The target is a CdiI C-terminal domain-containing protein from Pseudomonadota.

Target sequence: MSGKSEFLFDKVSEYDLVFIDVVGEPSPQLLRAKVRRVYSCGKCFDDFSLCSEIDFVQASMAWGNMALAVGDQAFLFLSTISGRLYEDCWHGHMVVEEIEGDLYAIFQHKEMWLNEDMPPLLRENSRPDPKNSHTTAVRFDAVESYLLSLIEKAGR

Starting minibinder sequence: MKLYTNKELKKEIKNAKDFFKKLFKEHGIKEFDDEFFDKLFDSIDDLDEDDKKKIKLFKKLVKILLAKIFN

The two are predicted to dock like this:
């Protein structure tokens, strides 16, 4: 519906959501991350940990666009296959970058991620990404708040 | 969500074909040649199904192939 992200709602309903710092790359496609915040668990995490370190497979189809590298921060949608953590392969993370001293989540295809009209909270806290005219940057705190509201709505 | 889906799916099918051809070669897995990946992923686009169902199938195939590498 107008002003609601069905894409993000489906994601938070199906996957665990964390905020991470990428700290290593043990092998190709396998990233090591420090978990900074846990927003939902039950799919691959049983408890909350602010300092947990994980290895996960970077399986996202953003392989050429917004691929994660050491030093990056991101919201990450996780699940497991046979005990191994992997990100959702259909756009499994939202990169977070610093713009003019503040943190923003970067949305390459905002109409897919957020809806054409964008949720009001996110729209009010958005700006064009100065590095790429095709992307929308939304303040980290606004995205975090919106994601938490979706997680609650999904009964998680 | 529907405005982007077909074009994005076709783009991701192409990316996945190129990605898995390279990944399996890098890991020394010779069981599957380039034609295998072409046929596998192109068959998704050829299905007479809606894009949401095609995306679910695409995700399943990607998970299976990644599990052969990492599990």
């Amino acid at each position: 519906m107008s002003g609601k992200s069905e894409f993000l709602f489906d994601k938070v309903s199906e996957y665990d959501l964390v905020f991470i710092d990428v700290v290593g790359e043990p092998s190709p496609q396998l990233l090591r991350a420090k978990v900074r915040r846990v927003y939902s668990c039950g799919k691959c995490f049983d408890d909350f940990s602010l300092c947990s370190e994980i290895d996960f497979v970077q399986a996202s189809m953003a392989w050429g666009n917004m691929a994660l590298a050491v030093g990056d921060q991101a919201f990450l949608f996780l699940s497991t296959i046979s005990g191994r953590l992997y990100e959702d392969c259909w756009h499994g993370h939202m990169v977070v970058e610093e713009i003019e001293g503040d943190l923003y989540a970067i949305f390459q295809h905002k109409e897919m991620w957020l809806n054409e009209d964008m949720p009001p909270l996110l729209r009010e806290n958005s700006r064009p990404d100065p590095k790429n005219s095709h992307t929308t940057a939304v303040r980290f705190d606004a995205v975090e708040s919106y994601l938490l509201s979706l997680i609650e709505k999904a009964g998680r | 969500m529907k405005l982007y889906t077909n074009k994005e799916l076709k783009k991701e099918i192409k990316n996945a074909k190129d990605f898995f051809k390279k990944l399996f070669k890098e890991h020394g897995i010779k069981e599957f040649d380039d034609e295998f990946f072409d046929k596998l992923f192109d068959s998704i686009d050829d299905l007479d199904e809606d894009d949401k169902k095609k995306i679910k199938l695409f995700k399943k195939l990607v998970k299976i192939l990644l599990a052969k590498i990492f599990n």

All structures and outcomes here are computed predictions, and none has been checked by experiment.

Q: What do the binder changes I55->F, K63->Y and A67->P do in helix 3?

A: The variant underperforms the starting baseline in silico and is dropped. Originally, I55 rests on target W90 and K63 on target I81, which A67 only grazes. The variant cannot be placed reliably. Proline may disrupt the helix, but its effect is not isolated.

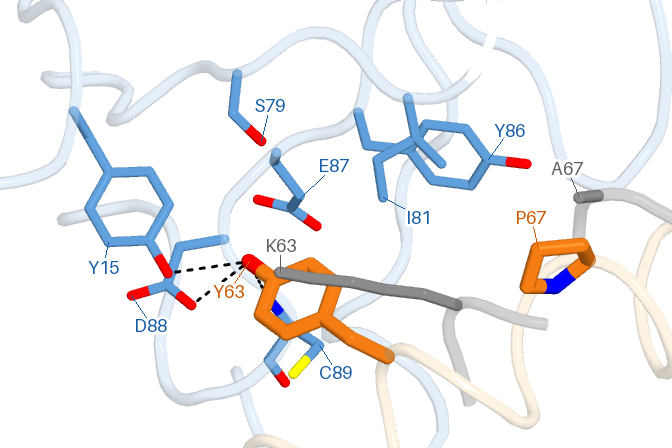
K63->Y and A67->P are shown near target I81, Y86 and C89, with old side chains gray, new ones orange and target residues blue. Dashes in these pictures mark polar contacts in a single prediction; the text counts only contacts that most of the models share.

Q: What about Y4->I in the binder's opening loop, with N15->S and F19->P in helix 1?

A: Predicted affinity falls, and the baseline stays. Y4 had touched target M112, N15 had brushed target W63, and F19 had lain against target Q29 and W63. No dependable pose emerges, perhaps because two aromatic rings are lost and a proline enters a helix.

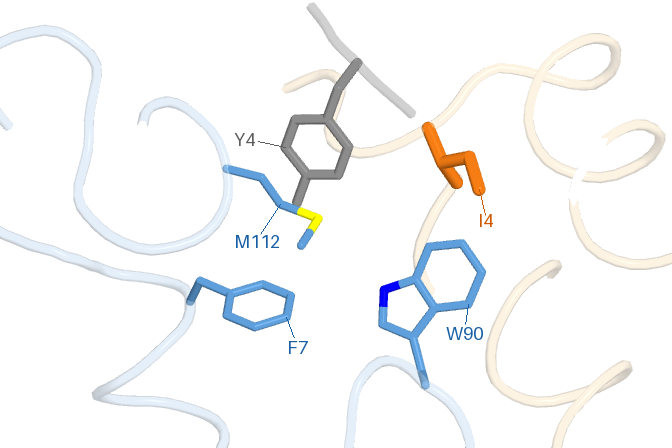
Y4->I is overlaid on the earlier pose beside target F7, W90 and M112.

Q: How does H27->Y in binder helix 1 fare?

A: It is predicted to bind much more tightly and becomes the baseline. Histidine had no lasting contact, whereas tyrosine hydrogen-bonds to target S27 and the backbone of target P28, and packs against that proline. Binder E26 now meets P28 too. The longer side chain probably brings both a ring and a hydroxyl within reach of this loop.

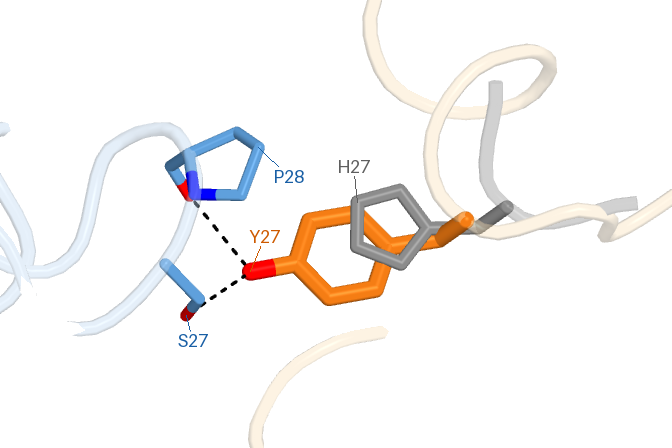
H27->Y is shown with target S27 and P28.

Q: What follows from K53->E, V62->F and K63->Y in binder helix 3?

A: The set is predicted to be neutral and is not kept. Position 53 makes no steady contact either way. F62 adds target A59 to valine's partners, M61 and C89. Y63 keeps target I81, adds Y86 and C89, and hydrogen-bonds to the backbone of E87 and C89. Binder E8 loses its hydrogen bond to target H109. Extra contacts need not yield a net gain.

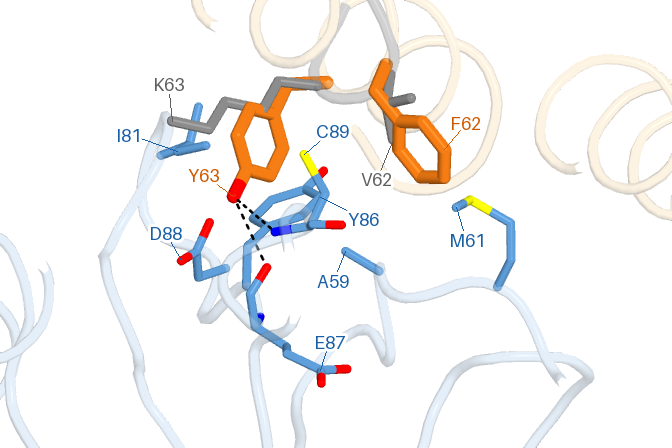
K63->Y and V62->F appear among target A59, M61, I81, Y86 and C89.

Q: What happens when the binder takes E12->M, Y27->H and A67->P?

A: Predicted affinity falls sharply, so the baseline holds. M12 trades glutamate's hydrogen bond to target W63 for packing and stays on W90, while P67, like alanine, only skims target I81 and Y86. Binder E8 and L9 leave W90 as Y4 reaches it. H27 gives up target S27 and P28, a likely cause given round 3.

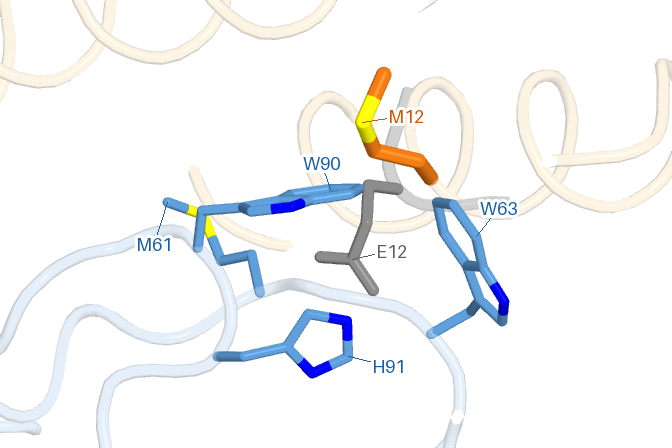
E12->M is shown near target M61, W63 and W90.

Q: What does Y27->L do alone in the binder?

A: It is predicted to be strongly deleterious and is discarded. Tyrosine's hold on target S27 and P28 gives way to an uncertain pose. Leucine has neither ring nor hydroxyl, suggesting that hydrophobicity alone is insufficient here.

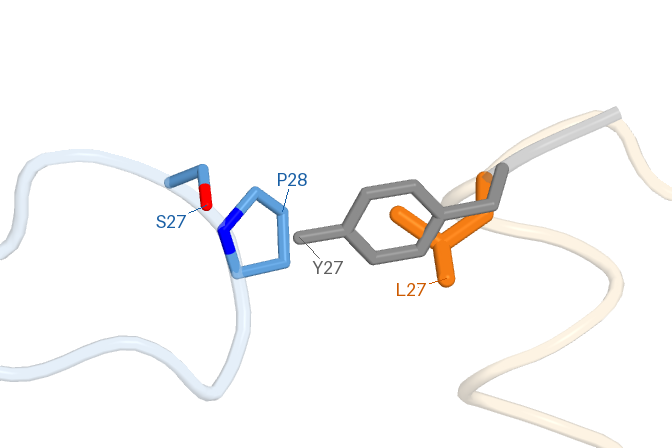
Y27->L appears beside target S27 and P28.

Q: How does the binder respond to E12->M in helix 1, with F58->L and K63->Y in helix 3?

A: It outperforms the baseline in silico, and all three changes carry forward. M12 stays on target W90 but lacks glutamate's hydrogen bond to W63. L58 contacts target W63, where F58 had met W90. Y63 reaches beyond target I81 to Y86 and C89, hydrogen-bonding to the C89 backbone.

The pose also shifts: binder L3 engages target K110 and E111, and binder Y4 reaches W90, while binder E8 leaves target W90 and H109. Replacing two charged side chains may suit this largely nonpolar surface, but no single change can take the credit.

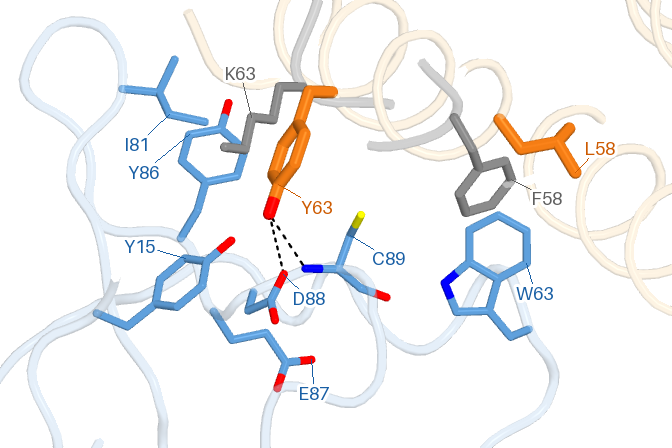
K63->Y and F58->L are shown with target W63, I81, Y86 and C89.

Q: What comes of A16->S, L47->M and I55->F in the binder?

A: The variant underperforms heavily in silico and is set aside. In the baseline, A16 in helix 1 nestles against target A62 and W63, with a hydrogen bond linking its backbone to that of A62. I55 touches target W90, and loop residue L47 has no steady partner. Without a reliable new pose, the cause remains open.

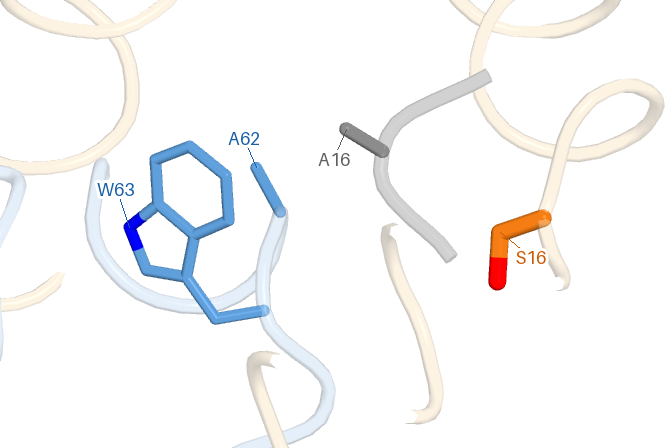
A16->S is overlaid on the earlier pose near target A62 and W63.

Q: What does the binder change V62->F do by itself?

A: It is predicted to bind more weakly, so valine stays. Phenylalanine retains target W63 and C89 and adds target A62. However, binder A16 loses its backbone bond to that alanine, and binder F19 loses target M61. The ring may crowd helix 1 in this pose, although it was part of a neutral set on an earlier baseline.

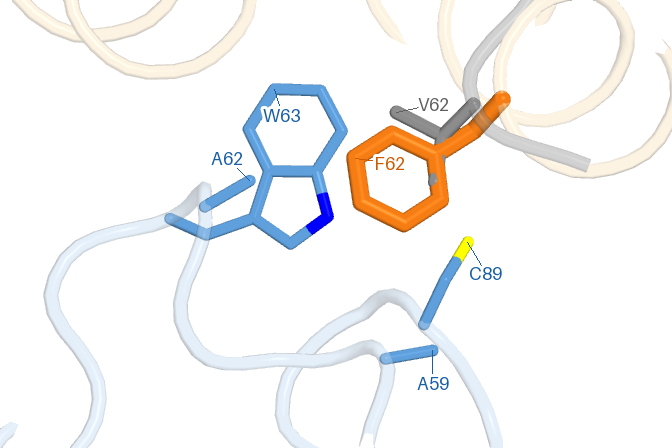
V62->F appears among target A59, A62, W63 and C89.

Q: And the binder change A16->S by itself?

A: Predicted affinity falls steeply, and alanine is retained. Serine keeps target W63 but loses both the packing and the backbone bond with A62. The pose shifts, giving binder K59 a salt bridge to target D88 but breaking hydrogen bonds from binder L3 and Y4 to target K110 and H109. This snug spot seems to accommodate a hydroxyl poorly.

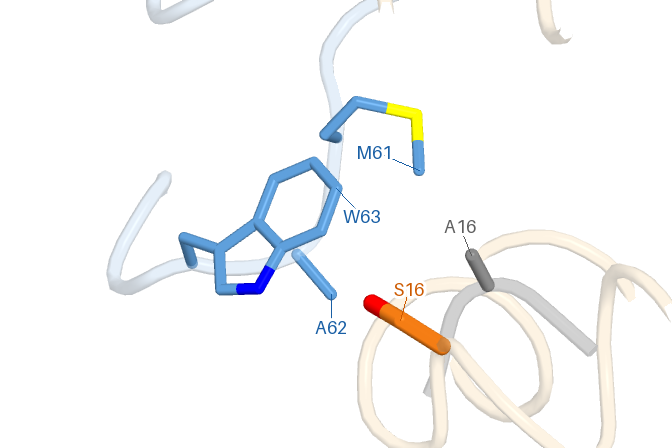
A16->S is shown with target M61, A62 and W63.

Q: How do A16->S, D50->S and V62->F behave together in the binder?

A: The combination is predicted to be highly deleterious and is dropped. Loop residue D50 had no stable contact, while A16 and V62 both adjoined target W63. No trustworthy pose is found, but the result agrees with the separate losses from A16->S and V62->F.

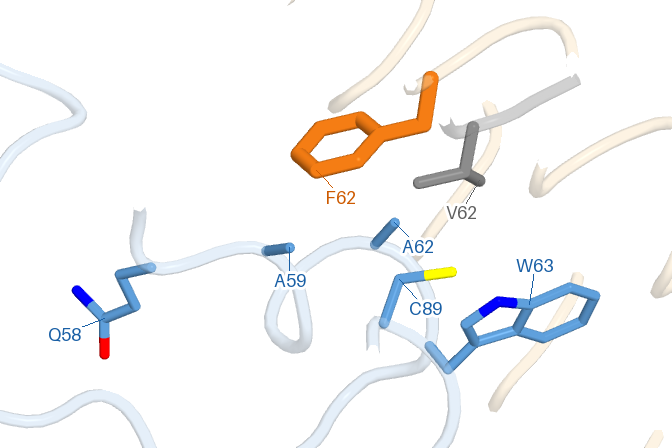
V62->F is shown near target A59, A62, W63 and C89.

Q: What is the effect of Y27->E in the binder?

A: Binding is predicted to be far weaker, so tyrosine remains. Glutamate merely brushes target P28 and makes neither of tyrosine's hydrogen bonds. Binder L23 and E26 also lose P28, suggesting that the tyrosine holds this stretch of helix 1 against the target.

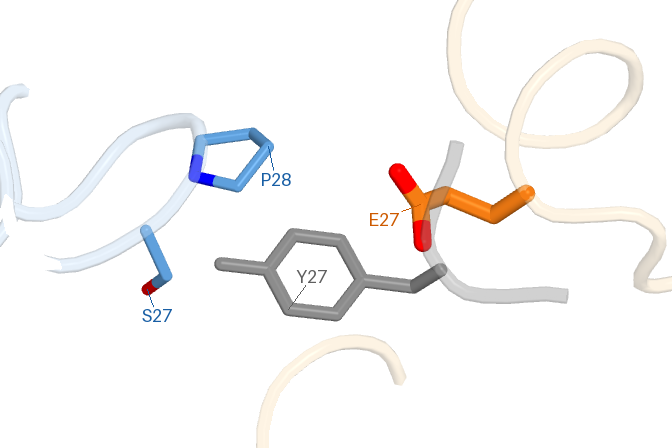
Y27->E appears beside target S27 and P28.

Q: What about the neighbouring binder change E26->Q?

A: Predicted affinity is essentially unchanged, and the baseline stands. Both side chains lie against target P28, so this contact apparently does not need the charge.

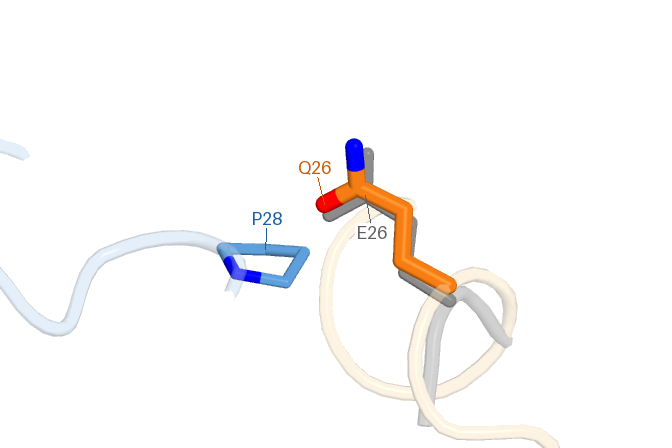
E26->Q is shown with target P28.

Q: What results from A16->S, E26->Q and I55->F in the binder?

A: This set greatly underperforms in silico and is not adopted. The original residues touch target A62 and W63, P28, and W90, respectively, but their replacements cannot be placed with confidence. A16->S could account for the loss, as round 10 suggests, leaving the effect of I55->F unknown.

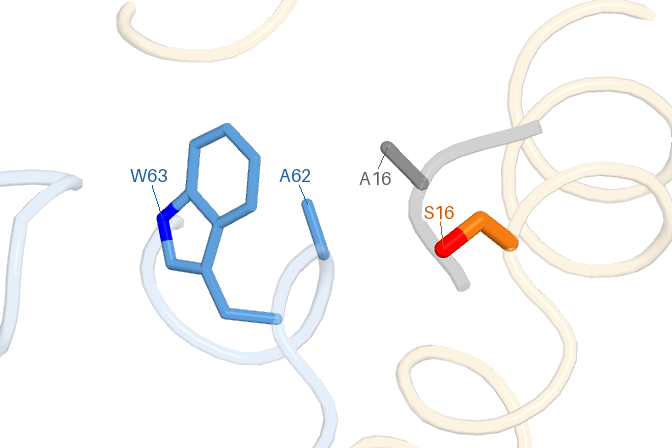
A16->S is laid onto the earlier pose beside target A62 and W63.

Q: How does L66->R in binder helix 3 fare?

A: It is predicted to bind much more weakly, so leucine stays. L66 sits among target V57, A59 and Y86, while the arginine variant has no convincing pose. A long, charged side chain probably fits this hydrophobic patch poorly.

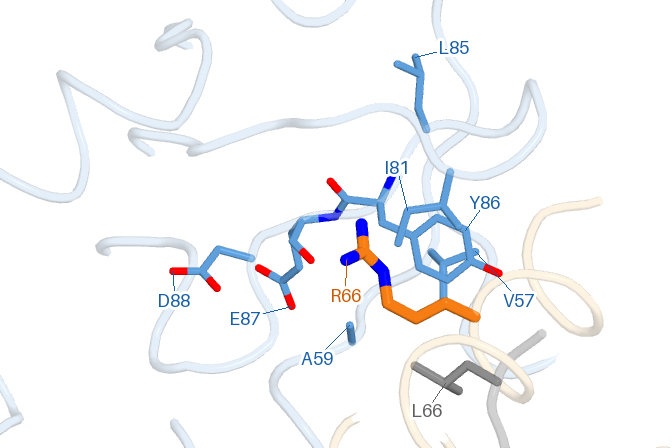
L66->R is overlaid on the earlier pose near target V57, A59 and Y86.

Q: What do L3->R and Y4->W in the binder's opening loop do alongside A67->I?

A: Predicted affinity falls a long way, and the changes are rejected. L3 had touched target E111 and made a backbone hydrogen bond to K110. Y4 had leaned on target W90 and K110 and hydrogen-bonded to H109 and E111, while A67 hardly reached target Y86. Disturbing the loop is a plausible cause, but the new pose is uncertain and no change is isolated.

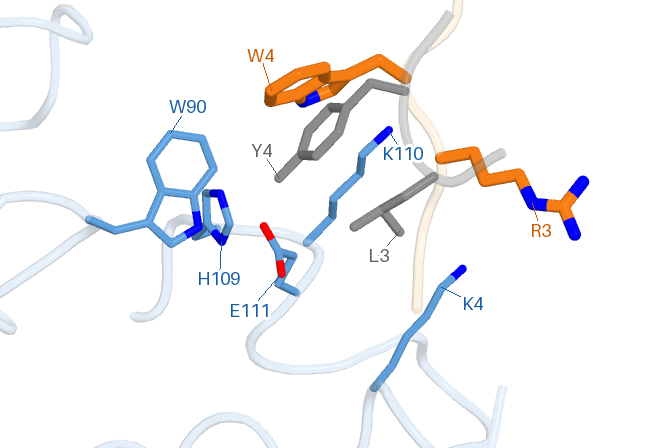
Y4->W and L3->R are laid onto the earlier pose near target W90, H109, K110 and E111.

The best design overall comes from round 7 and carries E12->M, H27->Y, F58->L and K63->Y. It is predicted to bind far more tightly than the start, with a confidently modelled interface.

Final sequence: MKLYTNKELKKMIKNAKDFFKKLFKEYGIKEFDDEFFDKLFDSIDDLDEDDKKKIKLLKKLVYILLAKIFN

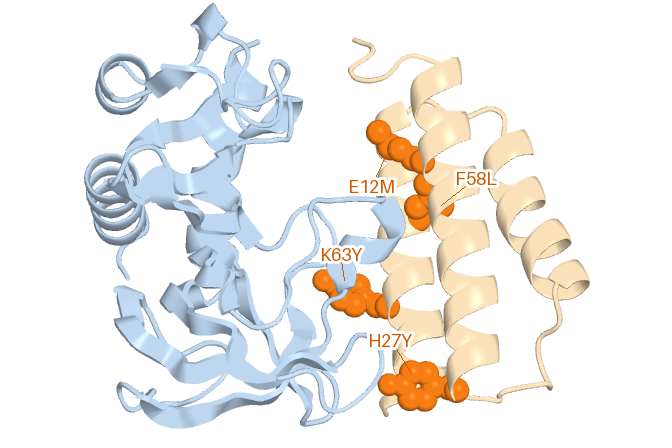
The final complex shows the target in pale blue and the binder in pale orange, with changed side chains as orange spheres.

The predictions most clearly favor tyrosine at binder position 27, where it packs and hydrogen-bonds at target S27 and P28. They also favor compact side chains near target W63, namely binder A16 and V62, and nonpolar binder L66 against target V57, A59 and Y86. Binder M12, L58 and Y63 are favored as a group, meeting target W90, W63 and the patch around Y86, respectively. Binder L3, Y4, F19, I55 and F70 add hydrophobic or aromatic contacts, though none is varied alone, and position 26 accepts glutamate or glutamine.

In the binder, the predictions argue against histidine, leucine or glutamate at 27, serine at 16, arginine at 66 and, in the final pose, phenylalanine at 62. Helix prolines appear only in losing combinations, so they merit caution too.